# Varying a nanobody against a Paenibacillus LpdD-like protein

The target, an LpdD-like chaperone-like domain-containing protein from Paenibacillus: MSETYNEAVLPGADIRVEAIRQGRDWLFLVSGGDAHIGAVSTSWIEAGQWKVATHTVPGHREDELSAAMALHAAEALGTTVTVAAGIHYDKLRKEDIAEVVEQAWRRFTIELDRVSR

The starting binder, a 121-residue nanobody: QVQLQESGGGLVQPGGSLRLSCAASGFTIRDYTMSWVRQAPGEGREWVSFILGRPGYTYYADSVKGRFTIARDNVKNTLYLLMDSLKSDDTAVYYCAKAKGEFSARQLDYWGQGTQVTVSS

Co-folded model of the target and the binder:
């Protein structure tokens, strides 16, 4: 009943996703908290198969997230997609990291749906 | 009527493997975030892993990453947790849980009865 009542206090509530067009291709910027780039992933099609490559700043965990997002969006849009992810929250509890991942995907999916119209 | 039934728990030695199953009925599991949550004796519930509905993205707690794999079989409407390299710290009752929506991992509305995993030499 009141699940939206506490959205302002949820970890990752400030995550933003911005889509930037590069011709027929797209770049998505996924940022949250005291954001700085942790990983960049690009997905493209090659001989009928979607590929992905990732560059990760050492000590960051965004590589799996950005790779999954780039692949997902490239398949959905049918074009090359780059995702740059920088999500950083000081003093984040371990149990809250999963919530941040969920919020990142929620916001990413909203923006992906918007640009695919 | 939503129901979740876990199975596959048991007694295993450290380093061993188990596969937990969660048979779901009353809903289609691929439309919802599905989670495994565990509770050790005298402890609160600890989230273990989830799989999102739409994108199928999987995520793991650091304590199990690299050792556990969440998976689903949409034909059998069954969620799995494949557990390798088990440690004594993994001893717990493991619960399968359904979220309210595709991206609602913190809003778990249905839970199974749990299956006991005991890791002991």
């Amino acid at each position: 009943m009141s699940e939206t009542y506490n959205e302002a206090v949820l970890p990752g509530a400030d995550i933003r996703v911005e889509a930037i067009r590069q011709g027929r291709d797209w770049l998505f910027l996924v940022s949250g908290g005291d954001a700085h780039i942790g990983a960049v992933s690009t997905s493209w099609i090659e001989a009928g198969q979607w590929k992905v490559a990732t560059h990760t700043v050492p000590g960051h965990r965004e590589d799996e997230l950005s790779a999954a997002m780039a692949l997902h969006a490239a398949e959905a849009l049918g074009t090359t997609v780059t995702v740059a992810a920088g999500i950083h929250y000081d003093k984040l509890r371990k149990e809250d990291i999963a919530e941040v991942v969920e919020q990142a995907w929620r916001r990413f999916t909203i923006e992906l749906d918007r640009v695919s119209r | 009527q939503v129901q979740l039934q876990e199975s596959g728990g048991g007694l295993v030695q450290p380093g061993g493997s188990l596969r937990l199953s969660c048979a779901a009925s009353g809903f289609t599991i691929r439309d919802y975030t599905m989670s495994w949550v565990r509770q050790a004796p005298g402890e609160g519930r600890e989230w273990v892993s989830f799989i999102l509905g739409r994108p199928g993205y999987t995520y793991y707690a650091d304590s199990v990453k690299g050792r556990f794999t969440i998976a689903r079989d949409n034909v059998k409407n069954t969620l799995y947790l494949l557990m390798d390299s088990l440690k004594s710290d993994d001893t717990a009752v493991y619960y399968c849980a359904k979220a309210k929506g595709e991206f609602s991992a913190r809003q778990l509305d249905y839970w199974g009865q749990g299956t006991q995993v005991t890791v002991s030499s």

The site is mostly helical. The binder's CDR2 meets a nonpolar patch formed by target L65, A68, I97, A98, V101 and W105, while CDR3 reaches the target's acidic E99 and E102, along with its W105, R106 and T109. Numbering is sequential along each chain and follows no antibody scheme. Nothing here is measured: all structures and effects on binding are computed.

## The CDR3 loop

Q: Does Q107E weaken the interaction with the target?

A: No, the predicted interaction is essentially unaffected. Neither glutamine nor glutamate makes lasting contact with the target here, so the starting binder remains the working design.

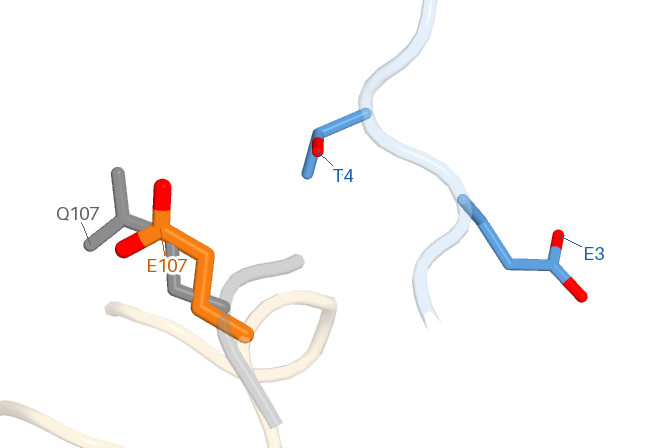
Q107E, with the old side chain in gray, the new one in orange, and target E3 and T4 in blue. Only one of the repeated predictions is pictured each time, with dashes for its possible hydrogen bonds; some don't hold up in repeat predictions, and the text doesn't count them.

Q: Suppose A105R is present. Does the nanobody become a poorer binder?

A: No, it is predicted to be a better one. Alanine offers only a backbone hydrogen bond to target E102. Arginine keeps it, lies against target A98, E99 and E102, forms a salt bridge with E99 and hydrogen-bonds to the backbone of E95. A long, positive side chain seems to suit this acidic stretch, although binder Y59 and F103 give up some contact. A105R joins the working design.

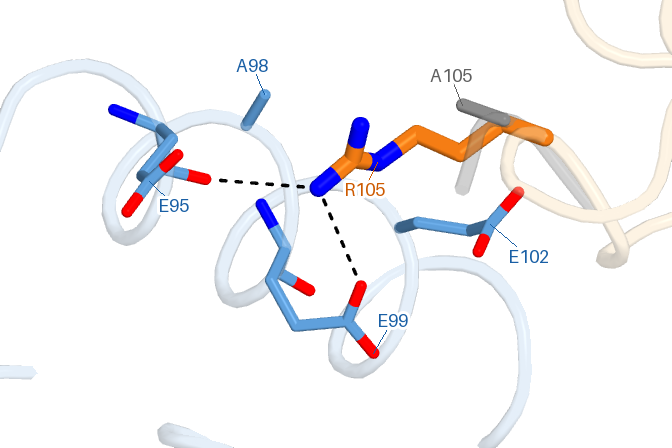
A105R beside target E95, A98, E99 and E102.

Q: Does the S104Y variant bind less or more avidly than the working design?

A: Far less avidly, by prediction. Both residues hydrogen-bond to target E102 through their backbone, so the ring adds no contact of its own. Binder R105 stops packing against target E99, though contacts with target D96 and I97 appear elsewhere. Tyrosine may crowd the loop, but the contacts hardly explain so large a loss. Serine stays.

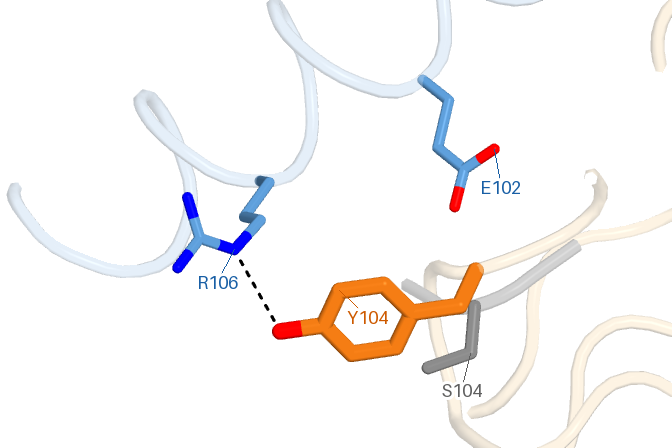
S104Y with target E102 and R106.

Q: Does binding survive Q107E intact, now that the binder carries R105?

A: No, predicted binding weakens. Position 107 still has no stable partner on the target, so the contacts offer no explanation. An edit that is neutral in one background can be costly in another, and this variant is set aside.

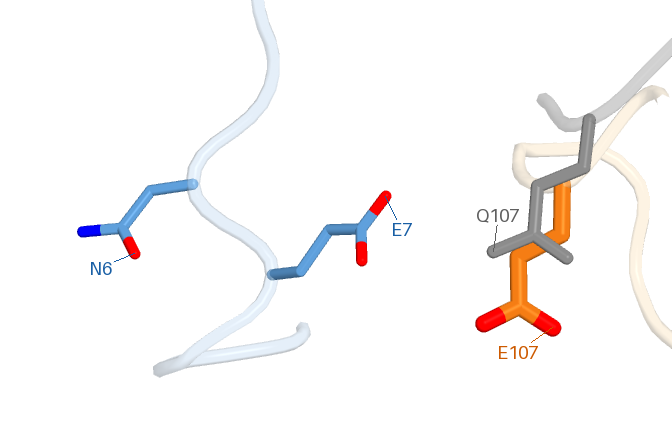
Q107E with target N6 and E7.

## Around target W105

Q: Does F103T, in CDR3, weaken the interaction?

A: Yes, it greatly weakens the modelled interaction. Phenylalanine rests against target E102, W105, R106 and T109, whereas the threonine variant cannot be placed reliably on the target. A small polar side chain probably cannot cover the same surface. F103 stays.

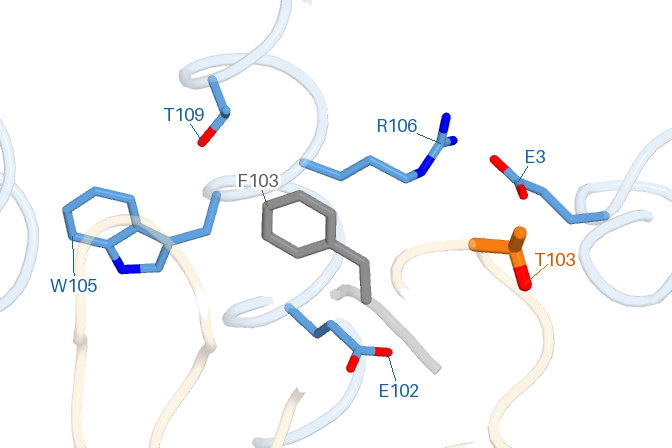
F103T laid onto the earlier design's pose, with target E102, W105, R106 and T109.

Q: Suppose CDR2 carries Y57R. Is the result a poorer binder?

A: Yes, a far poorer one is predicted. Tyrosine sits against target L65, A68, V101 and W105, and with arginine no convincing binding arrangement emerges. These nonpolar residues presumably offer little to compensate for burying a charge. The edit is dropped.

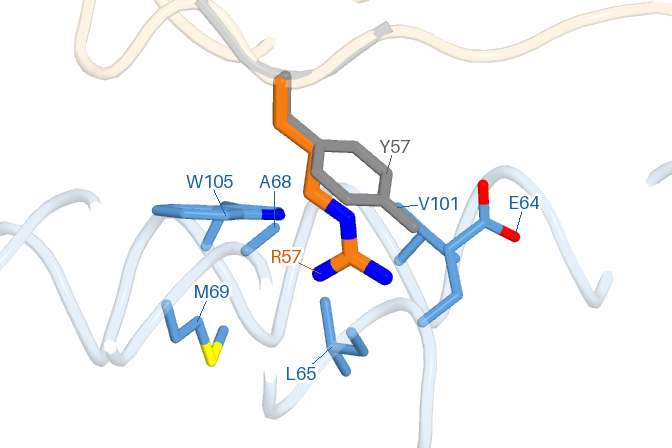
Y57R laid onto the earlier design's pose, with target L65, A68, V101 and W105.

Q: Does the Y57L variant bind less or more avidly?

A: Far less avidly, as computed, and its position on the target is uncertain. Leucine is nonpolar, yet it also fails to replace tyrosine against target L65, A68, V101 and W105. Together, the two edits suggest that this patch needs the reach and flat shape of a ring. Y57 stays.

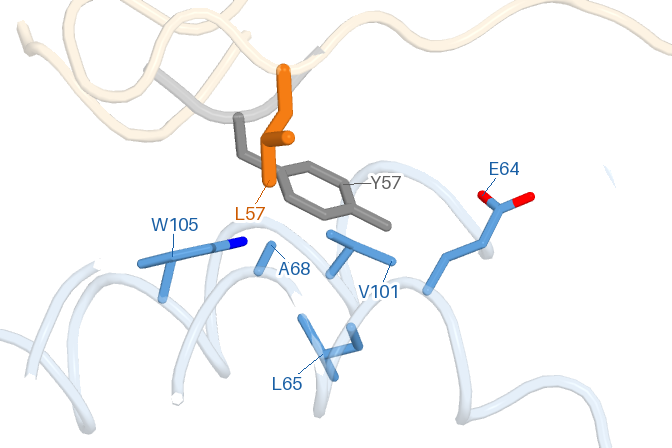
Y57L with target L65, A68, V101 and W105.

## The far end of CDR3

Q: Does binding survive Q107E and L108Y together?

A: Yes, and it is predicted to improve. Neither position holds on to the target before or after. Elsewhere, binder F50 and L52 gain packing against target E102 and binder Y59 regains target I97, while binder R105 loses its contacts with target A98 and E99, including the salt bridge.

Since Q107E alone does worse in this same background, L108Y appears to make the difference, perhaps by reshaping the loop, though it is never tried alone. Both edits enter the working design.

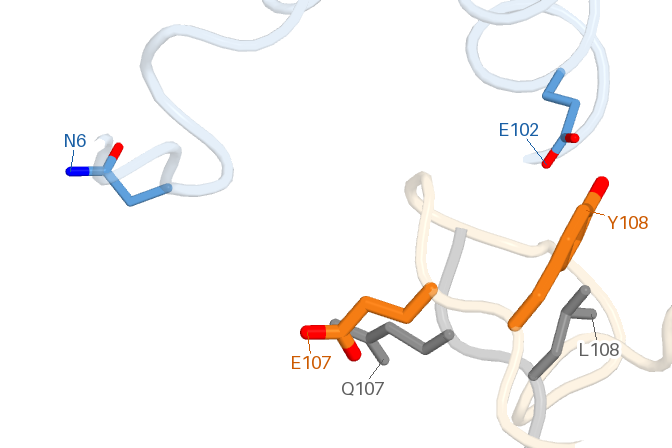
Q107E and L108Y with target N6 and E102.

Q: Does the binder edit R106F weaken the interaction?

A: Yes, severely, according to the prediction. In the working design this arginine touches target P11 and E99, hydrogen-bonds to the backbone of E95 and forms a salt bridge with D96. A phenylalanine side chain can make neither polar link, which may be why the variant yields no dependable complex. Arginine stays.

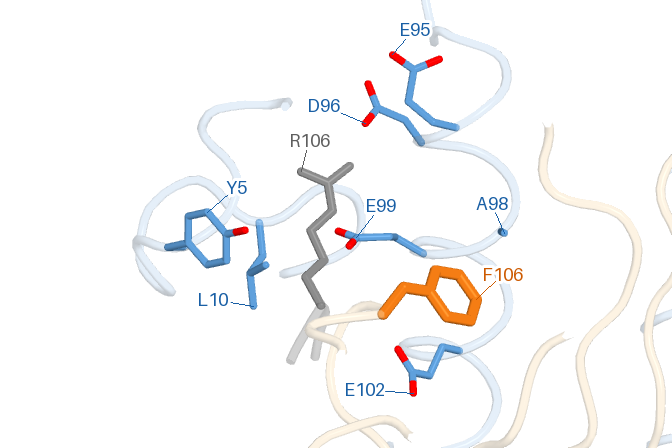
R106F with target E95, D96, A98 and E99.

## CDR2 and CDR3 along the target's acidic helix

Q: Suppose L52H is present in CDR2. Does the nanobody become a poorer binder?

A: Yes, it is expected to be a much poorer one. Leucine fits against target E102 and W105, while the histidine variant has no well-defined placement. A rigid, more polar ring is probably a poor substitute for leucine's hydrocarbon surface beside the tryptophan. L52 stays.

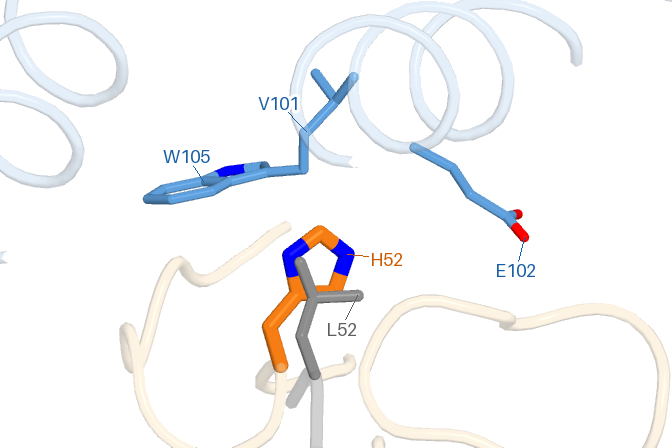
L52H with target V101, E102 and W105.

Q: Does a variant with R106H in CDR3 bind less or more avidly?

A: Far less avidly, the prediction says. Histidine hydrogen-bonds to target E99 but lacks arginine's links to target P11, E95 and D96. Binder F50, L52 and S104 also lose contacts with target E102, although binder R105 gains some packing. As with phenylalanine, the missing length and charge are a likely cause. The edit is dropped.

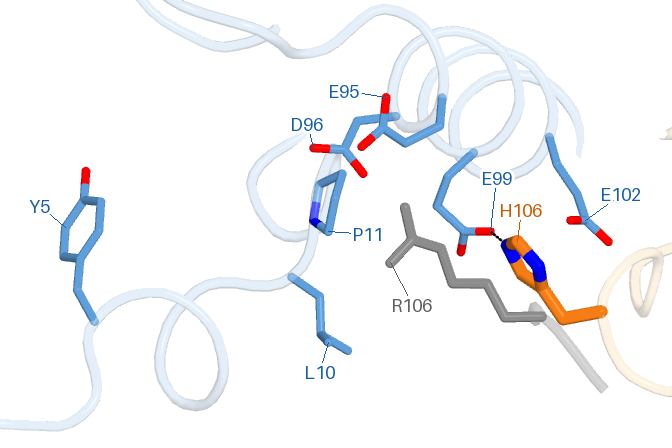
R106H with target P11, E95, D96 and E99.

Q: Does binding survive the CDR3 edit R105L intact?

A: No, modelled binding weakens sharply. At this stage binder R105 forms a salt bridge with target E7 and lies against target R106, despite their like charges. Leucine instead packs against target A98, E99 and E102, with a backbone hydrogen bond to E102. That packing apparently cannot replace a positive charge in such acidic surroundings. R105 stays.

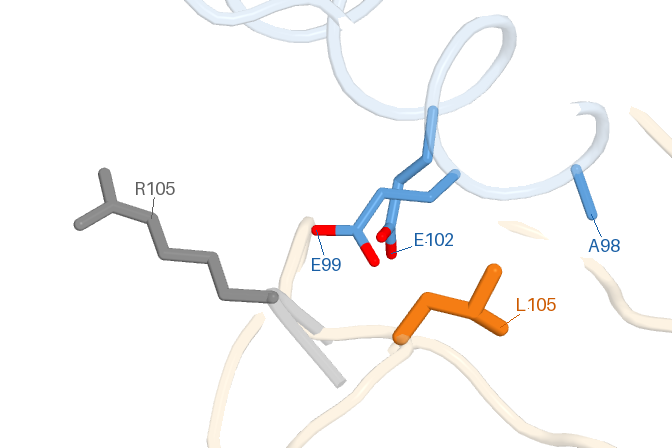
R105L with target A98, E99 and E102, the old binder laid onto the new pose.

Q: Does P55V, in CDR2, weaken the interaction?

A: No, the predicted interaction tightens greatly. Proline touches target H72 and W105, and valine only W105, so local contacts do not explain the gain. Over in CDR3, R105 leaves target E7 and the like-charged target R106 for target L10, P11 and E99. Removing proline's backbone constraint may let the whole binder settle differently. P55V joins the working design.

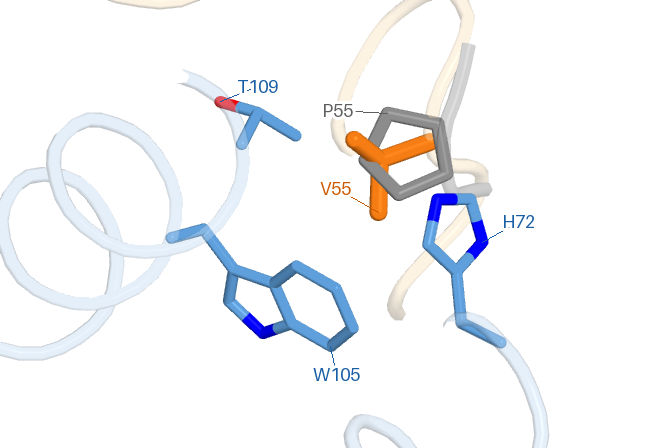
P55V with target H72, W105 and T109.

## CDR3 between the target's helix and N-terminal loop

Q: Suppose R105Y is present. Is this a poorer binder?

A: Yes, a poorer one by prediction. Arginine now lies against target L10, E99 and Q103, hydrogen-bonds to the backbone of P11 and forms a salt bridge with E99. Tyrosine keeps the L10 contact and the backbone bond to target E102, and adds packing and a hydrogen bond with target R106. Those gains seem not to repay the lost links to E99 and P11. The edit is dropped.

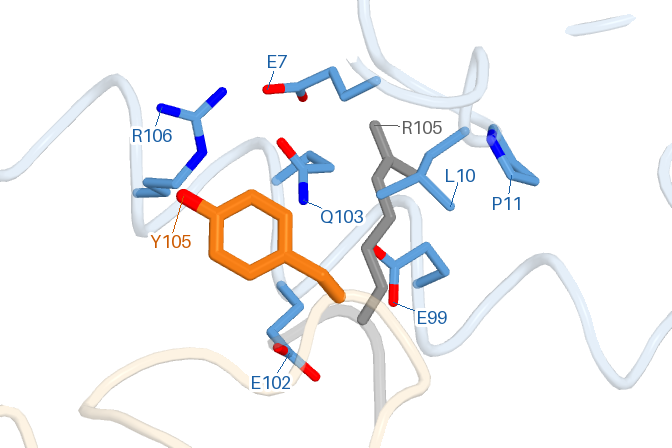
R105Y with target L10, P11, E99, E102 and R106.

Q: Does the R105G variant bind less or more avidly?

A: Less avidly, as modelled. Glycine retains only the backbone bond to target E102, and binder R106 loses its own bond to that residue. Arginine thus outperforms alanine, leucine, tyrosine and glycine here, which suggests that its charge and reach matter. It stays.

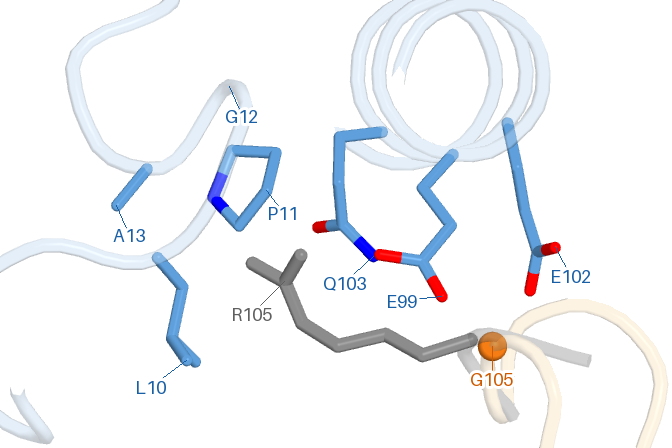
R105G with target L10, P11, E99, E102 and Q103.

Q: Does binding survive F103R intact?

A: No, predicted binding falls steeply. Phenylalanine covers target E102, W105 and R106, and the arginine variant finds no clear way to sit on the target. Repulsion from target R106 may contribute, but uncharged threonine fails too, so losing the ring is the likelier shared cause. F103 stays.

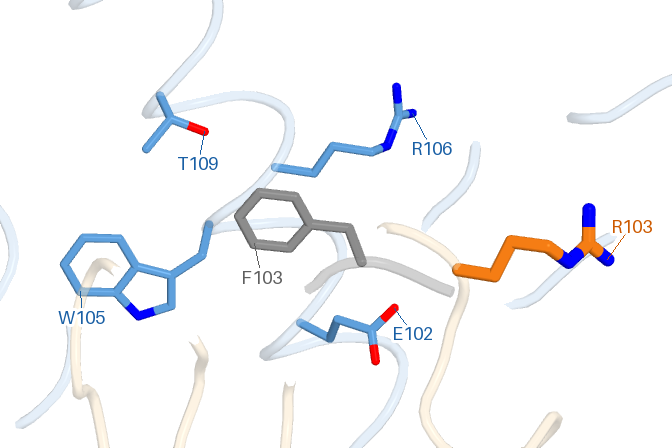
F103R laid onto the earlier design's pose, with target E102, W105, R106 and T109.

Q: Do the binder edits R105L and R106H together weaken the interaction?

A: Yes, the computed interaction is far weaker, and the geometry of the complex is unresolved. The variant replaces both the arginine paired with target E99 and the one touching target E95 and A98. Each edit is damaging alone in an earlier background, but their shares here cannot be separated. Neither is kept.

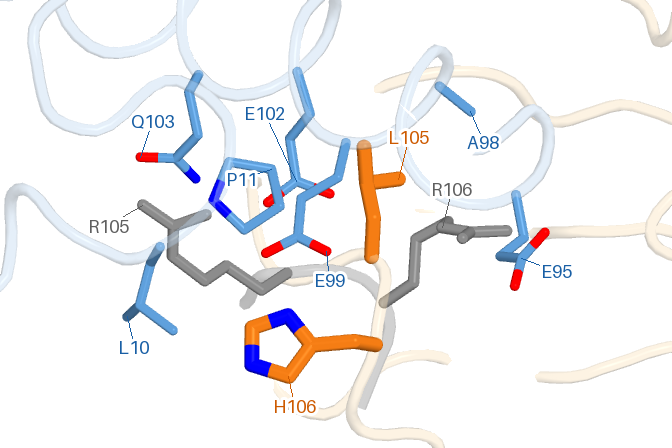
R105L and R106H laid onto the earlier design's pose, with target P11, E95, A98, E99 and E102.

## The whole interface

The best design carries P55V, A105R, Q107E and L108Y. Its interface is modelled with confidence, and it is predicted to bind far better than the start.

Its sequence: QVQLQESGGGLVQPGGSLRLSCAASGFTIRDYTMSWVRQAPGEGREWVSFILGRVGYTYYADSVKGRFTIARDNVKNTLYLLMDSLKSDDTAVYYCAKAKGEFSRREYDYWGQGTQVTVSS

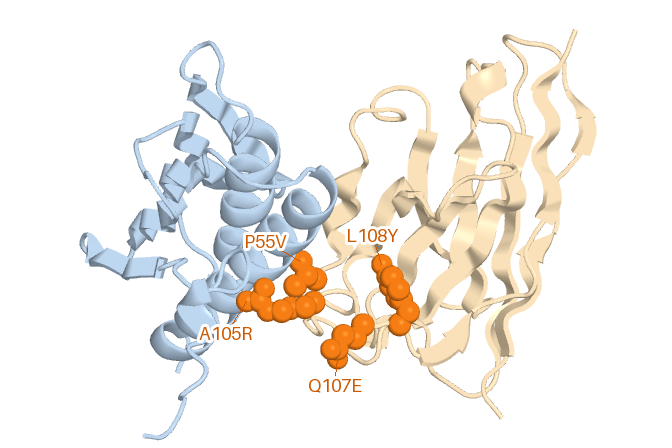
The final complex, with the target in pale blue, the binder in pale orange and the side chains that differ from the start as orange spheres.

The predictions favor a binder that covers the surface around target W105 with aromatic rings at 57 and 103 and aliphatic side chains at 52 and 55, where valine does much better than proline. Binder W47, F50 and Y59 extend this packing around target A98, and binder D62 and K65 form salt bridges with target R61 and E64, though none of these is varied.

Along the acidic stretch from target E95 to E102, they favor arginines at binder 105 and 106 and a small serine at 104, with the CDR3 backbone hydrogen-bonding to target E102. Binder Y108, paired with E107, appears to help indirectly. They disfavor removing the ring at 57 or 103, placing histidine at 52 or a bulky tyrosine at 104, and trading either arginine for an uncharged residue, even one that brings new packing.